Shaping a minibinder against an EVE domain protein

The starting design is a helical minibinder of 93 residues, set against an EVE domain-containing protein from Vulcanisaeta sp. Every structure and binding effect described here is computed rather than measured.

Target sequence: MPSYWIVTVNEANFRHIIEHGVYGCGGRMCNRMINKVRPGDVLIVYVNKNGCSKYCGVFAAALEAVSDWFNTEKPQFPDEVAGGVLKYVKLIRVRIMAMGSVKPKDIANELEIFRGRKKPWVTLYYYAMKPIPQKDAQTIINKLKSQG

Starting binder: SKAKKFKKLLEKSDAFEDYSKDDKEIIVKKFKEFLKSGGDLKDLKDKKKFVRKVIKALAIANGKDPSDISEDEVEEAVEELLEALEPLLKAVA

Co-folded model of the target and the binder:
Amino acid sequence: MPSYWIVTVNEANFRHIIEHGVYGCGGRMCNRMINKVRPGDVLIVYVNKNGCSKYCGVFAAALEAVSDWFNTEKPQFPDEVAGGVLKYVKLIRVRIMAMGSVKPKDIANELEIFRGRKKPWVTLYYYAMKPIPQKDAQTIINKLKSQG
Amino acid sequence: SKAKKFKKLLEKSDAFEDYSKDDKEIIVKKFKEFLKSGGDLKDLKDKKKFVRKVIKALAIANGKDPSDISEDEVEEAVEELLEALEPLLKAVA
Repeated sequence: MPSYWIVTVNEANFRHIIEHGVYGCGGRMCNRMINKVRPGDVLIVYVNKNGCSKYCGVFAAALEAVSDWFNTEKPQFPDEVAGGVLKYVKLIRVRIMAMGSVKPKDIANELEIFRGRKKPWVTLYYYAMKPIPQKDAQTIINKLKSQG
Repeated sequence: SKAKKFKKLLEKSDAFEDYSKDDKEIIVKKFKEFLKSGGDLKDLKDKKKFVRKVIKALAIANGKDPSDISEDEVEEAVEELLEALEPLLKAVA
């Protein structure tokens, strides 16, 4: 059965992901990601407010992983190119399942992961990835599709 | 001690029920540092500084580059987390 994750990115990197069909990870969290995210798994993309214009603090896409992880030695994401450093050393190809713009606060009462909290979505600001129940993922995906 | 009481209150708090044991330990560690630095439990600016350090530490522990969190997101998280922590801070003050 596929697993479901929320991943958080800035808008510039989100645009690169959508344009080129790749998701990338690096650093300590990446060791966890490459062991847990497999072909068929789903990444729900939350785009943070840092440097944003169109996608500001929203769930923006659901992506299906369609390859194994593979190595790269070439910076390609906007923050890598701007900084002149390789950050995302592992890549996985992704296919767009849904796109839209859904504010977490507008659907928080429909998600198990946000129950019982006043502003539970603020945790998305300081997590790179979080596991999410299939039911919550499907709720987000449905909301994204209804906009597209 | 204040830190020991704070830890017990945090572990029993409904507001932090969904935080992991590791995340709660980070919060307690930052509270101990706050007390050691002479932080004022009744001063709003001091409390916000404490909470901002908690957010940074949680981000690092959970794979998020703190520099990738906008100032608006940091401020919103500080307000929400401080509101949740306030009863605990008052209880140990």

Leu58 and Ala59 on the binder's helix 3 rest against target Tyr126, and Lys64, in the following loop, lies along target Tyr126 and Tyr127. On helix 4, the binder's Glu73, Glu76, Glu80 and Glu83 face a surface bearing target Lys49, Lys118 and Lys119. Each candidate makes replacements in the incumbent, the best binder so far.

Problem: What happens on changing aspartate 18 to glutamine, aspartate 68 to glutamate and serine 70 to tryptophan in the loops, plus glutamate 73 to histidine?

Solution: Predicted affinity falls sharply. Gln18 loses the salt bridge to target Arg117, Trp70 leaves target Lys49 and Asn50, and His73 drops the hydrogen bond to that lysine's backbone. Glu68 pairs with target Lys87 but sits near the like-charged target Asp79.

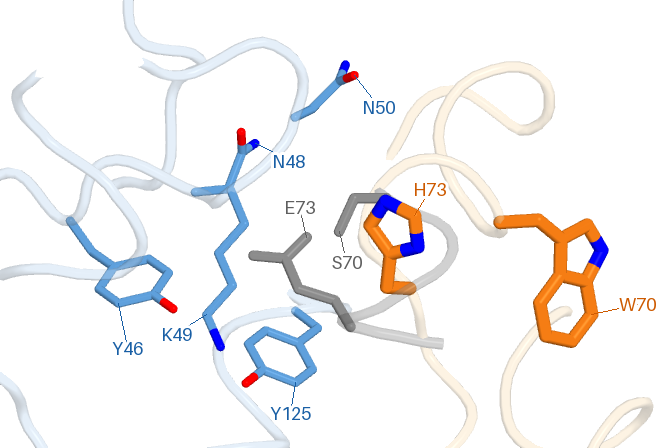
Glutamate 73 to histidine and serine 70 to tryptophan, with old side chains gray, new ones orange, and target residues including Lys49 and Tyr125 blue. In every panel, a dashed line is a polar contact in that particular model; some don't hold up in repeat predictions, and the text doesn't count them.

Problem: How does the binder fare with alanine 15 to glutamate, aspartate 23 to glutamate, lysine 64 to phenylalanine and glutamate 76 to asparagine?

Solution: Predicted affinity falls steeply, and no reliable pose emerges. One plausible cost is Glu76's salt bridge to target Lys49, which neutral asparagine cannot make.

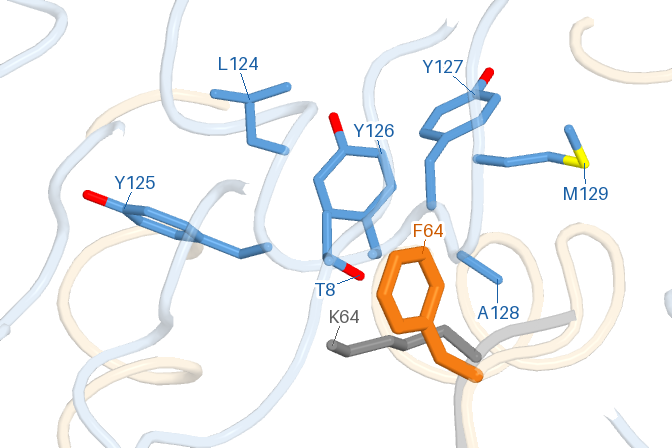
Lysine 64 to phenylalanine, overlaid near target Thr8, Tyr126 and Tyr127.

Problem: What about aspartate 18 to glutamate, asparagine 62 to alanine, glutamate 73 to leucine and glutamate 76 to aspartate?

Solution: There is a large fall in predicted affinity, with the binder's placement uncertain. Leucine cannot reproduce Glu73's hydrogen bond to target Lys49, and aspartate may be too short for Glu76's bonds to target Trp121 and Tyr125.

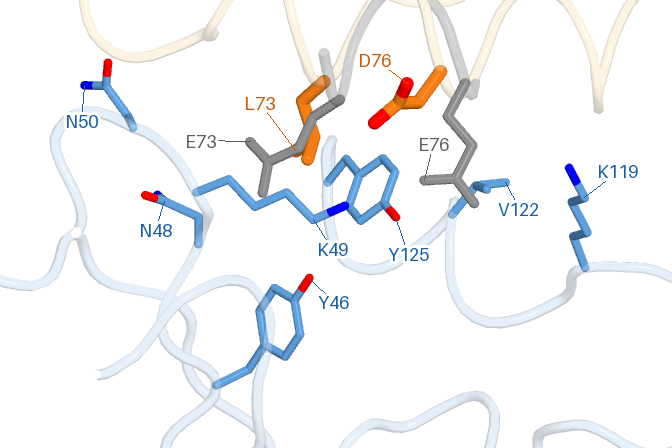
Glutamate 73 to leucine and glutamate 76 to aspartate, overlaid near target Lys49 and Tyr125.

Problem: What follows from alanine 59 to isoleucine, with glutamate 80 to asparagine and alanine 84 to isoleucine on helix 4?

Solution: Predicted affinity falls far, leaving no trustworthy pose. Branched isoleucine may crowd target Tyr126 where Ala59 fits, and Asn80 may miss Glu80's hydrogen bond to the backbone of target Lys119.

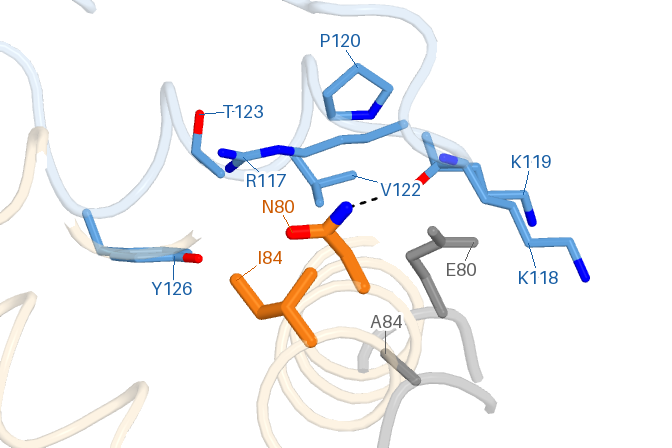
Glutamate 80 to asparagine and alanine 84 to isoleucine, near target Arg117, Lys119 and Val122.

Problem: Where do leucine 58 to tyrosine, serine 70 to arginine and glutamate 83 to aspartate lead?

Solution: They bring a steep fall in predicted affinity and an unsettled pose. Ser70 lies against target Lys49, so arginine there might be repelled, while Tyr58 might crowd target Tyr126.

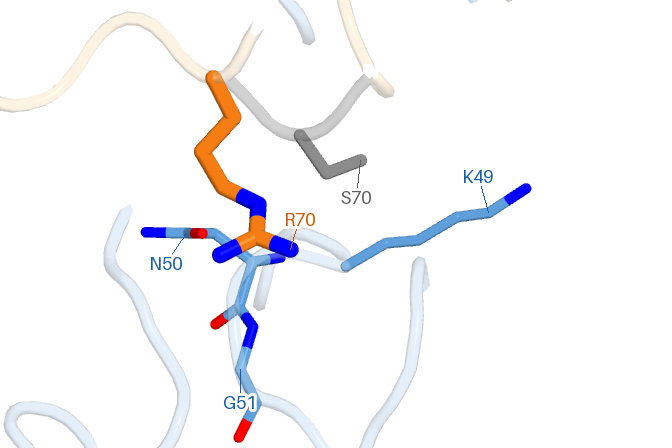
Serine 70 to arginine, overlaid near target Lys49 and Asn50.

Problem: What comes of aspartate 23 to isoleucine, aspartate 68 to serine, glutamate 73 to tyrosine and glutamate 76 to phenylalanine?

Solution: Predicted affinity falls heavily, and the binder cannot be placed reliably. Stripping these acids probably weakens attraction to a lysine-rich surface, and isoleucine cannot keep Asp23's hydrogen bond to target Tyr127.

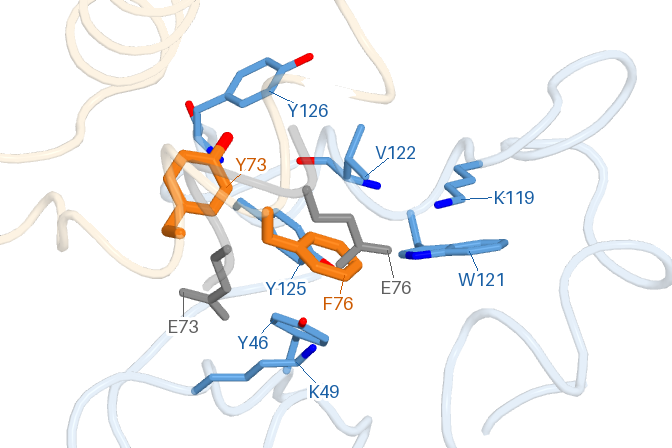
Glutamate 73 to tyrosine and glutamate 76 to phenylalanine, overlaid near target Lys49, Trp121 and Tyr125.

Problem: What is the effect of lysine 64 to isoleucine with glutamate 83 to aspartate?

Solution: Predicted affinity rises, and this candidate becomes the incumbent. Ile64 gives up lysine's hydrogen bond to target Thr8 and nestles against target Thr8, Tyr126, Tyr127 and Ala128. Asp83 loses the salt bridge to target Lys118, while binder Asp65 gains one to target Lys87. A compact hydrophobic side chain beside aromatic rings is the likelier benefit, although neither replacement is tested alone.

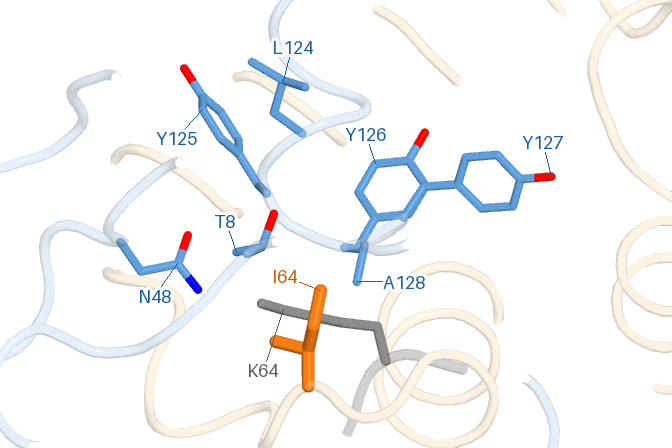
Lysine 64 to isoleucine, near target Thr8, Tyr126, Tyr127 and Ala128.

Problem: How do leucine 58 to valine, aspartate 68 to leucine, glutamate 73 to glutamine and glutamate 76 to arginine play out?

Solution: Predicted affinity falls a long way, with no dependable pose. The incumbent's Glu76 now pairs with target Lys119, so arginine would presumably turn attraction into repulsion.

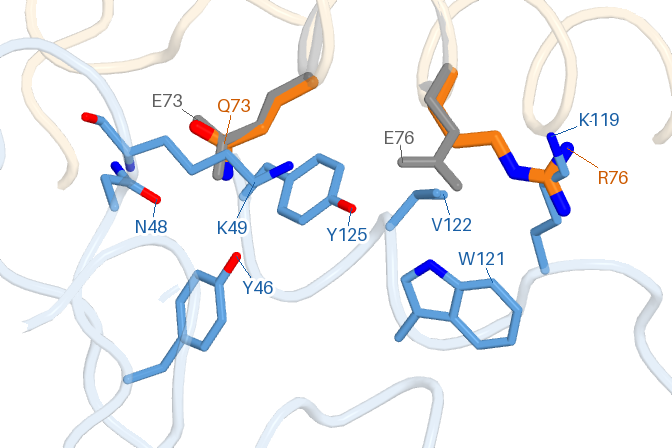
Glutamate 73 to glutamine and glutamate 76 to arginine, overlaid near target Lys49 and Lys119.

Problem: What results from alanine 15 to tyrosine and glutamate 76 to methionine, with aspartate 23 to serine and isoleucine 26 to glutamate on helix 2?

Solution: Predicted affinity falls. Met76 still touches target Tyr125 but loses the salt bridge to target Lys119 and the hydrogen bonds to target Trp121 and Tyr125. Ser23 only grazes target Tyr127. Tyr15 settles against target Arg117 and Glu26 pairs with target Arg28, apparently too little to compensate.

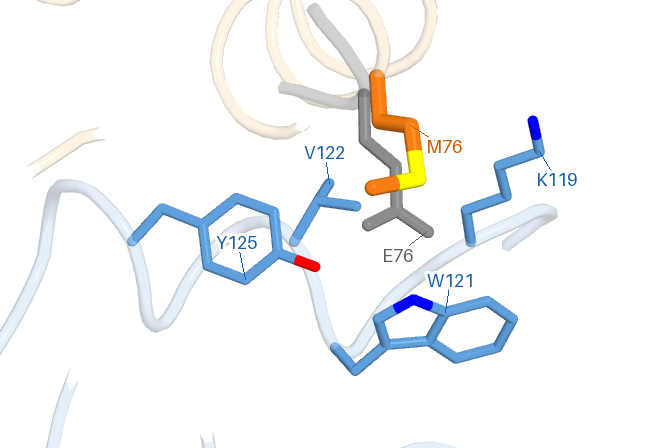
Glutamate 76 to methionine, near target Lys119, Trp121 and Tyr125.

Problem: What do asparagine 62 to phenylalanine, on helix 3, and serine 70 to leucine do?

Solution: Predicted affinity falls sharply, and the pose is unresolved. Asn62 lies against target Tyr127, and Ser70 against target Lys49 and Asn50. Larger nonpolar groups may not fit these spots.

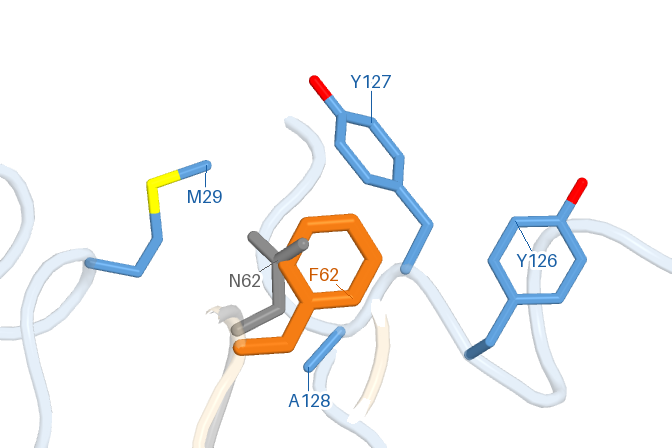
Asparagine 62 to phenylalanine, overlaid near target Met29 and Tyr127.

Problem: How about isoleucine 69 to tyrosine, glutamate 76 to serine and glutamate 80 to methionine?

Solution: The fall in predicted affinity is large, and no pose is convincing. Both acids beside target Lys119 disappear, and tyrosine may disturb the fit of the binder's loop residue Ile69 against target Tyr125 and Tyr126.

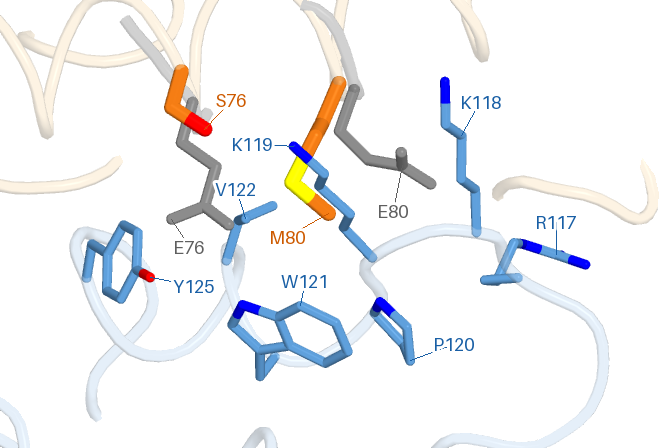
Glutamate 76 to serine and glutamate 80 to methionine, overlaid near target Lys119 and Val122.

Problem: What if glutamate 76 to serine and glutamate 80 to methionine come instead with alanine 15 to glycine and isoleucine 64 to tyrosine?

Solution: Again predicted affinity falls steeply, without a reliable pose. The shared loss of acids is a natural suspect, though tyrosine may also be too bulky for Ile64's niche by target Thr8.

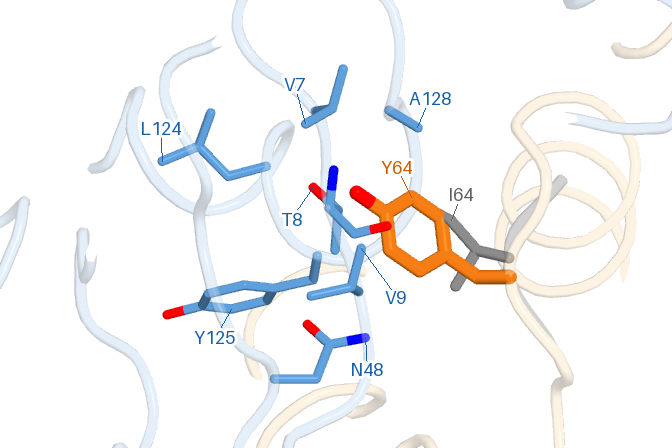
Isoleucine 64 to tyrosine, overlaid near target Thr8, Tyr125 and Ala128.

Problem: How does isoleucine 69 to methionine combine with glutamate 80 to lysine?

Solution: Predicted affinity falls far, and the placement is doubtful. Glu80 lies against target Lys118 and Lys119, where another positive charge is probably unwelcome. Methionine's share cannot be separated out.

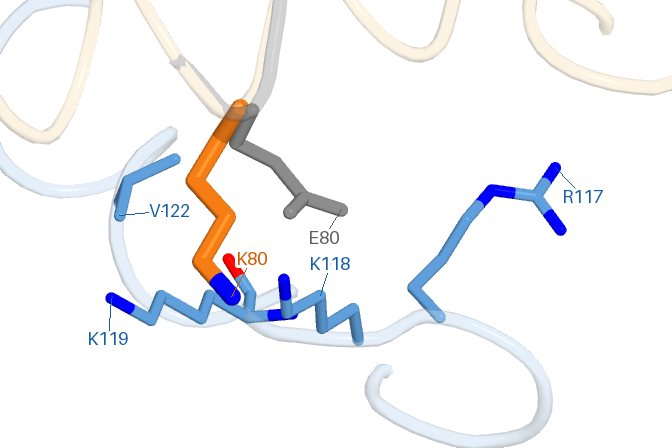
Glutamate 80 to lysine, overlaid near target Arg117, Lys118 and Lys119.

Problem: What happens with tyrosine 19 to phenylalanine in a loop, aspartate 23 to glutamate, and aspartate 46 to asparagine on helix 3?

Solution: Predicted affinity rises, and all three replacements carry forward. Lacking a hydroxyl, Phe19 trades a hydrogen bond to target Tyr126 for packing against target Arg117, which also gains a salt bridge from binder Glu80 and contact with binder Ala84. Glu23 keeps the hydrogen bond to target Tyr127, and Asn46 stays off the interface. The gathering around the arginine may explain the gain.

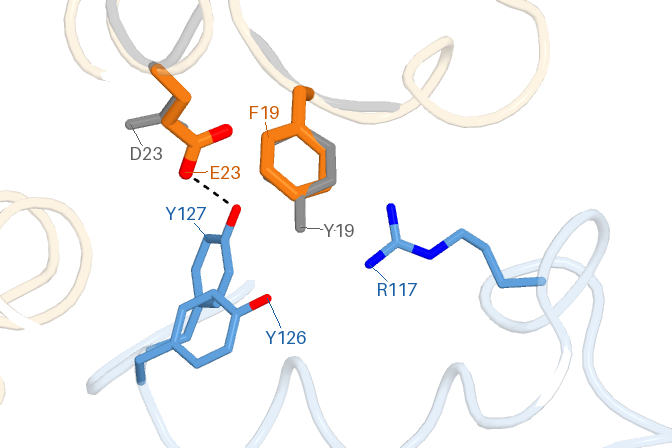
Aspartate 23 to glutamate and tyrosine 19 to phenylalanine, overlaid near target Arg117, Tyr126 and Tyr127.

Problem: What follows glutamate 23 to aspartate, isoleucine 64 to glutamine, glutamate 80 to aspartate and alanine 84 to glycine?

Solution: Here predicted affinity falls. Polar Gln64 retains only target Tyr126 among isoleucine's partners, and Gly84 loses touch with target Arg117. Asp23 keeps its hydrogen bond and Asp80 its salt bridge, so lost packing seems the likelier cause.

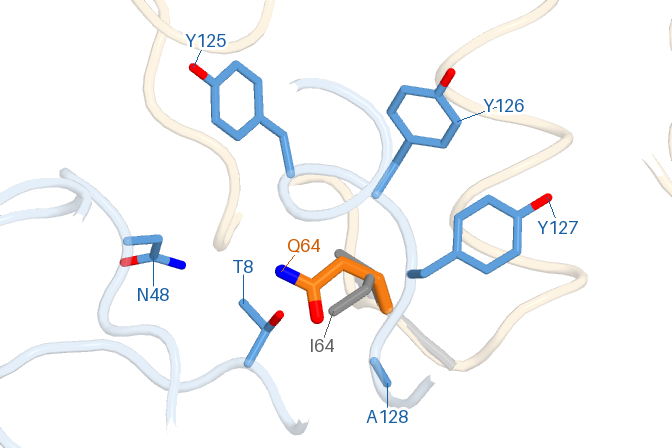
Isoleucine 64 to glutamine, near target Thr8, Tyr126 and Ala128.

Problem: Where do alanine 59 to glycine, isoleucine 64 to methionine, glutamate 80 to leucine and aspartate 83 to leucine take the design?

Solution: Predicted affinity falls heavily, with no clear pose. Leucines cannot make the incumbent's salt bridges from Glu80 to target Arg117 and from Asp83, now engaged, to target Lys118. Glycine may also loosen helix 3.

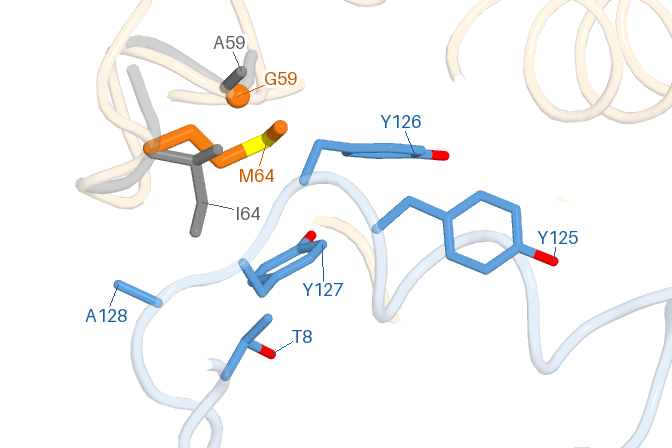
Isoleucine 64 to methionine and alanine 59 to glycine, overlaid near target Thr8 and Tyr126.

Problem: What of isoleucine 64 to leucine, glutamate 73 to leucine, leucine 81 to isoleucine and alanine 84 to tryptophan?

Solution: A large fall in predicted affinity follows, and the pose is uncertain. Possible causes include losing Glu73's hydrogen bond to target Lys49 and forcing tryptophan into Ala84's place against target Arg117.

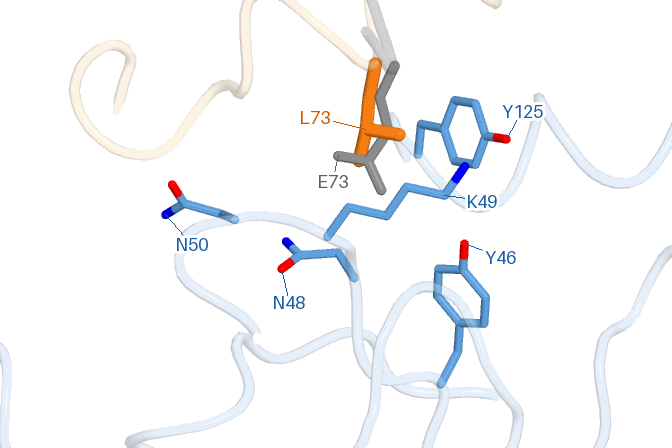
Glutamate 73 to leucine, overlaid near target Lys49 and Tyr125.

Problem: What comes of glutamate 23 to aspartate and lysine 30 to glutamate on helix 2, aspartate 43 to serine in a loop, and lysine 56 to glutamate on helix 3?

Solution: Predicted affinity rises, making this the incumbent. Asp23 holds target Tyr127 as glutamate did, and the other positions make no lasting contact, so the contacts do not explain the gain. The binder's more negative net charge might suit this basic surface.

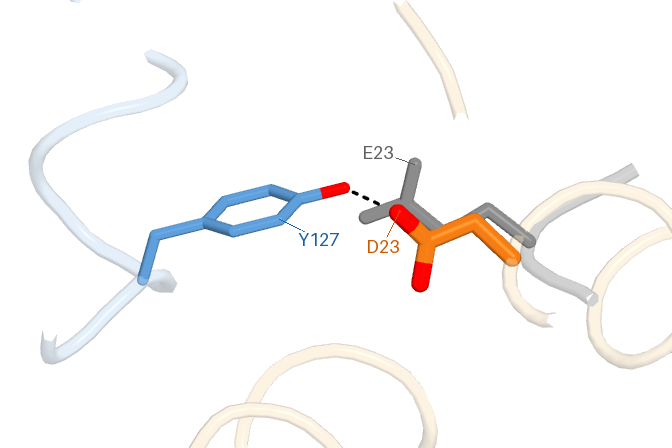
Glutamate 23 to aspartate, beside target Tyr127.

That candidate is the best overall, with predicted affinity far above the start. It carries tyrosine 19 to phenylalanine, lysine 30 to glutamate, aspartate 43 to serine, aspartate 46 to asparagine, lysine 56 to glutamate, lysine 64 to isoleucine and glutamate 83 to aspartate.

Final binder: SKAKKFKKLLEKSDAFEDFSKDDKEIIVKEFKEFLKSGGDLKSLKNKKKFVRKVIEALAIANGIDPSDISEDEVEEAVEELLDALEPLLKAVA

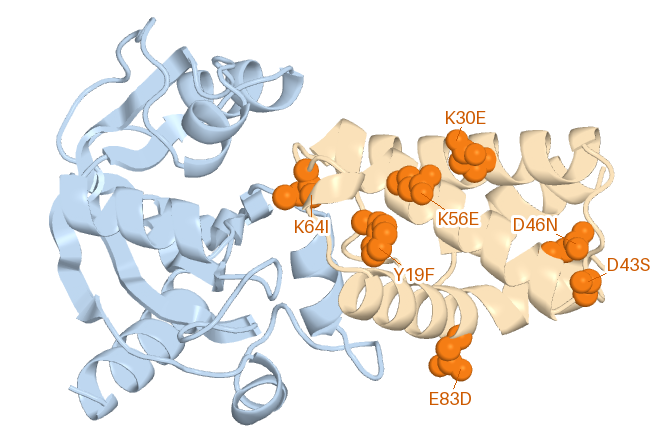
The whole final complex, with the target pale blue, the binder pale orange and side chains that differ from the start as orange spheres.

The predictions favor compact packing around the target's Tyr125, Tyr126 and Tyr127, supplied by binder Leu58, Ala59, Asn62, Ile64 and Ile69. At binder position 64 they favor isoleucine: candidates with phenylalanine, tyrosine, glutamine, methionine or leucine all fare worse. Binder position 23 accepts either acid for a hydrogen bond to target Tyr127, while binder Phe19 and the small Ala84 offer nonpolar surfaces to target Arg117.

They also favor glutamates at binder positions 73, 76 and 80, facing target Lys49, Lys119 and Arg117 respectively. Predicted affinity falls in every candidate that alters any of these. Because replacements always come in groups, these preferences are inferences, but they argue against neutralizing or reversing those acids, or adding bulk at binder positions 59, 62, 70 and 84.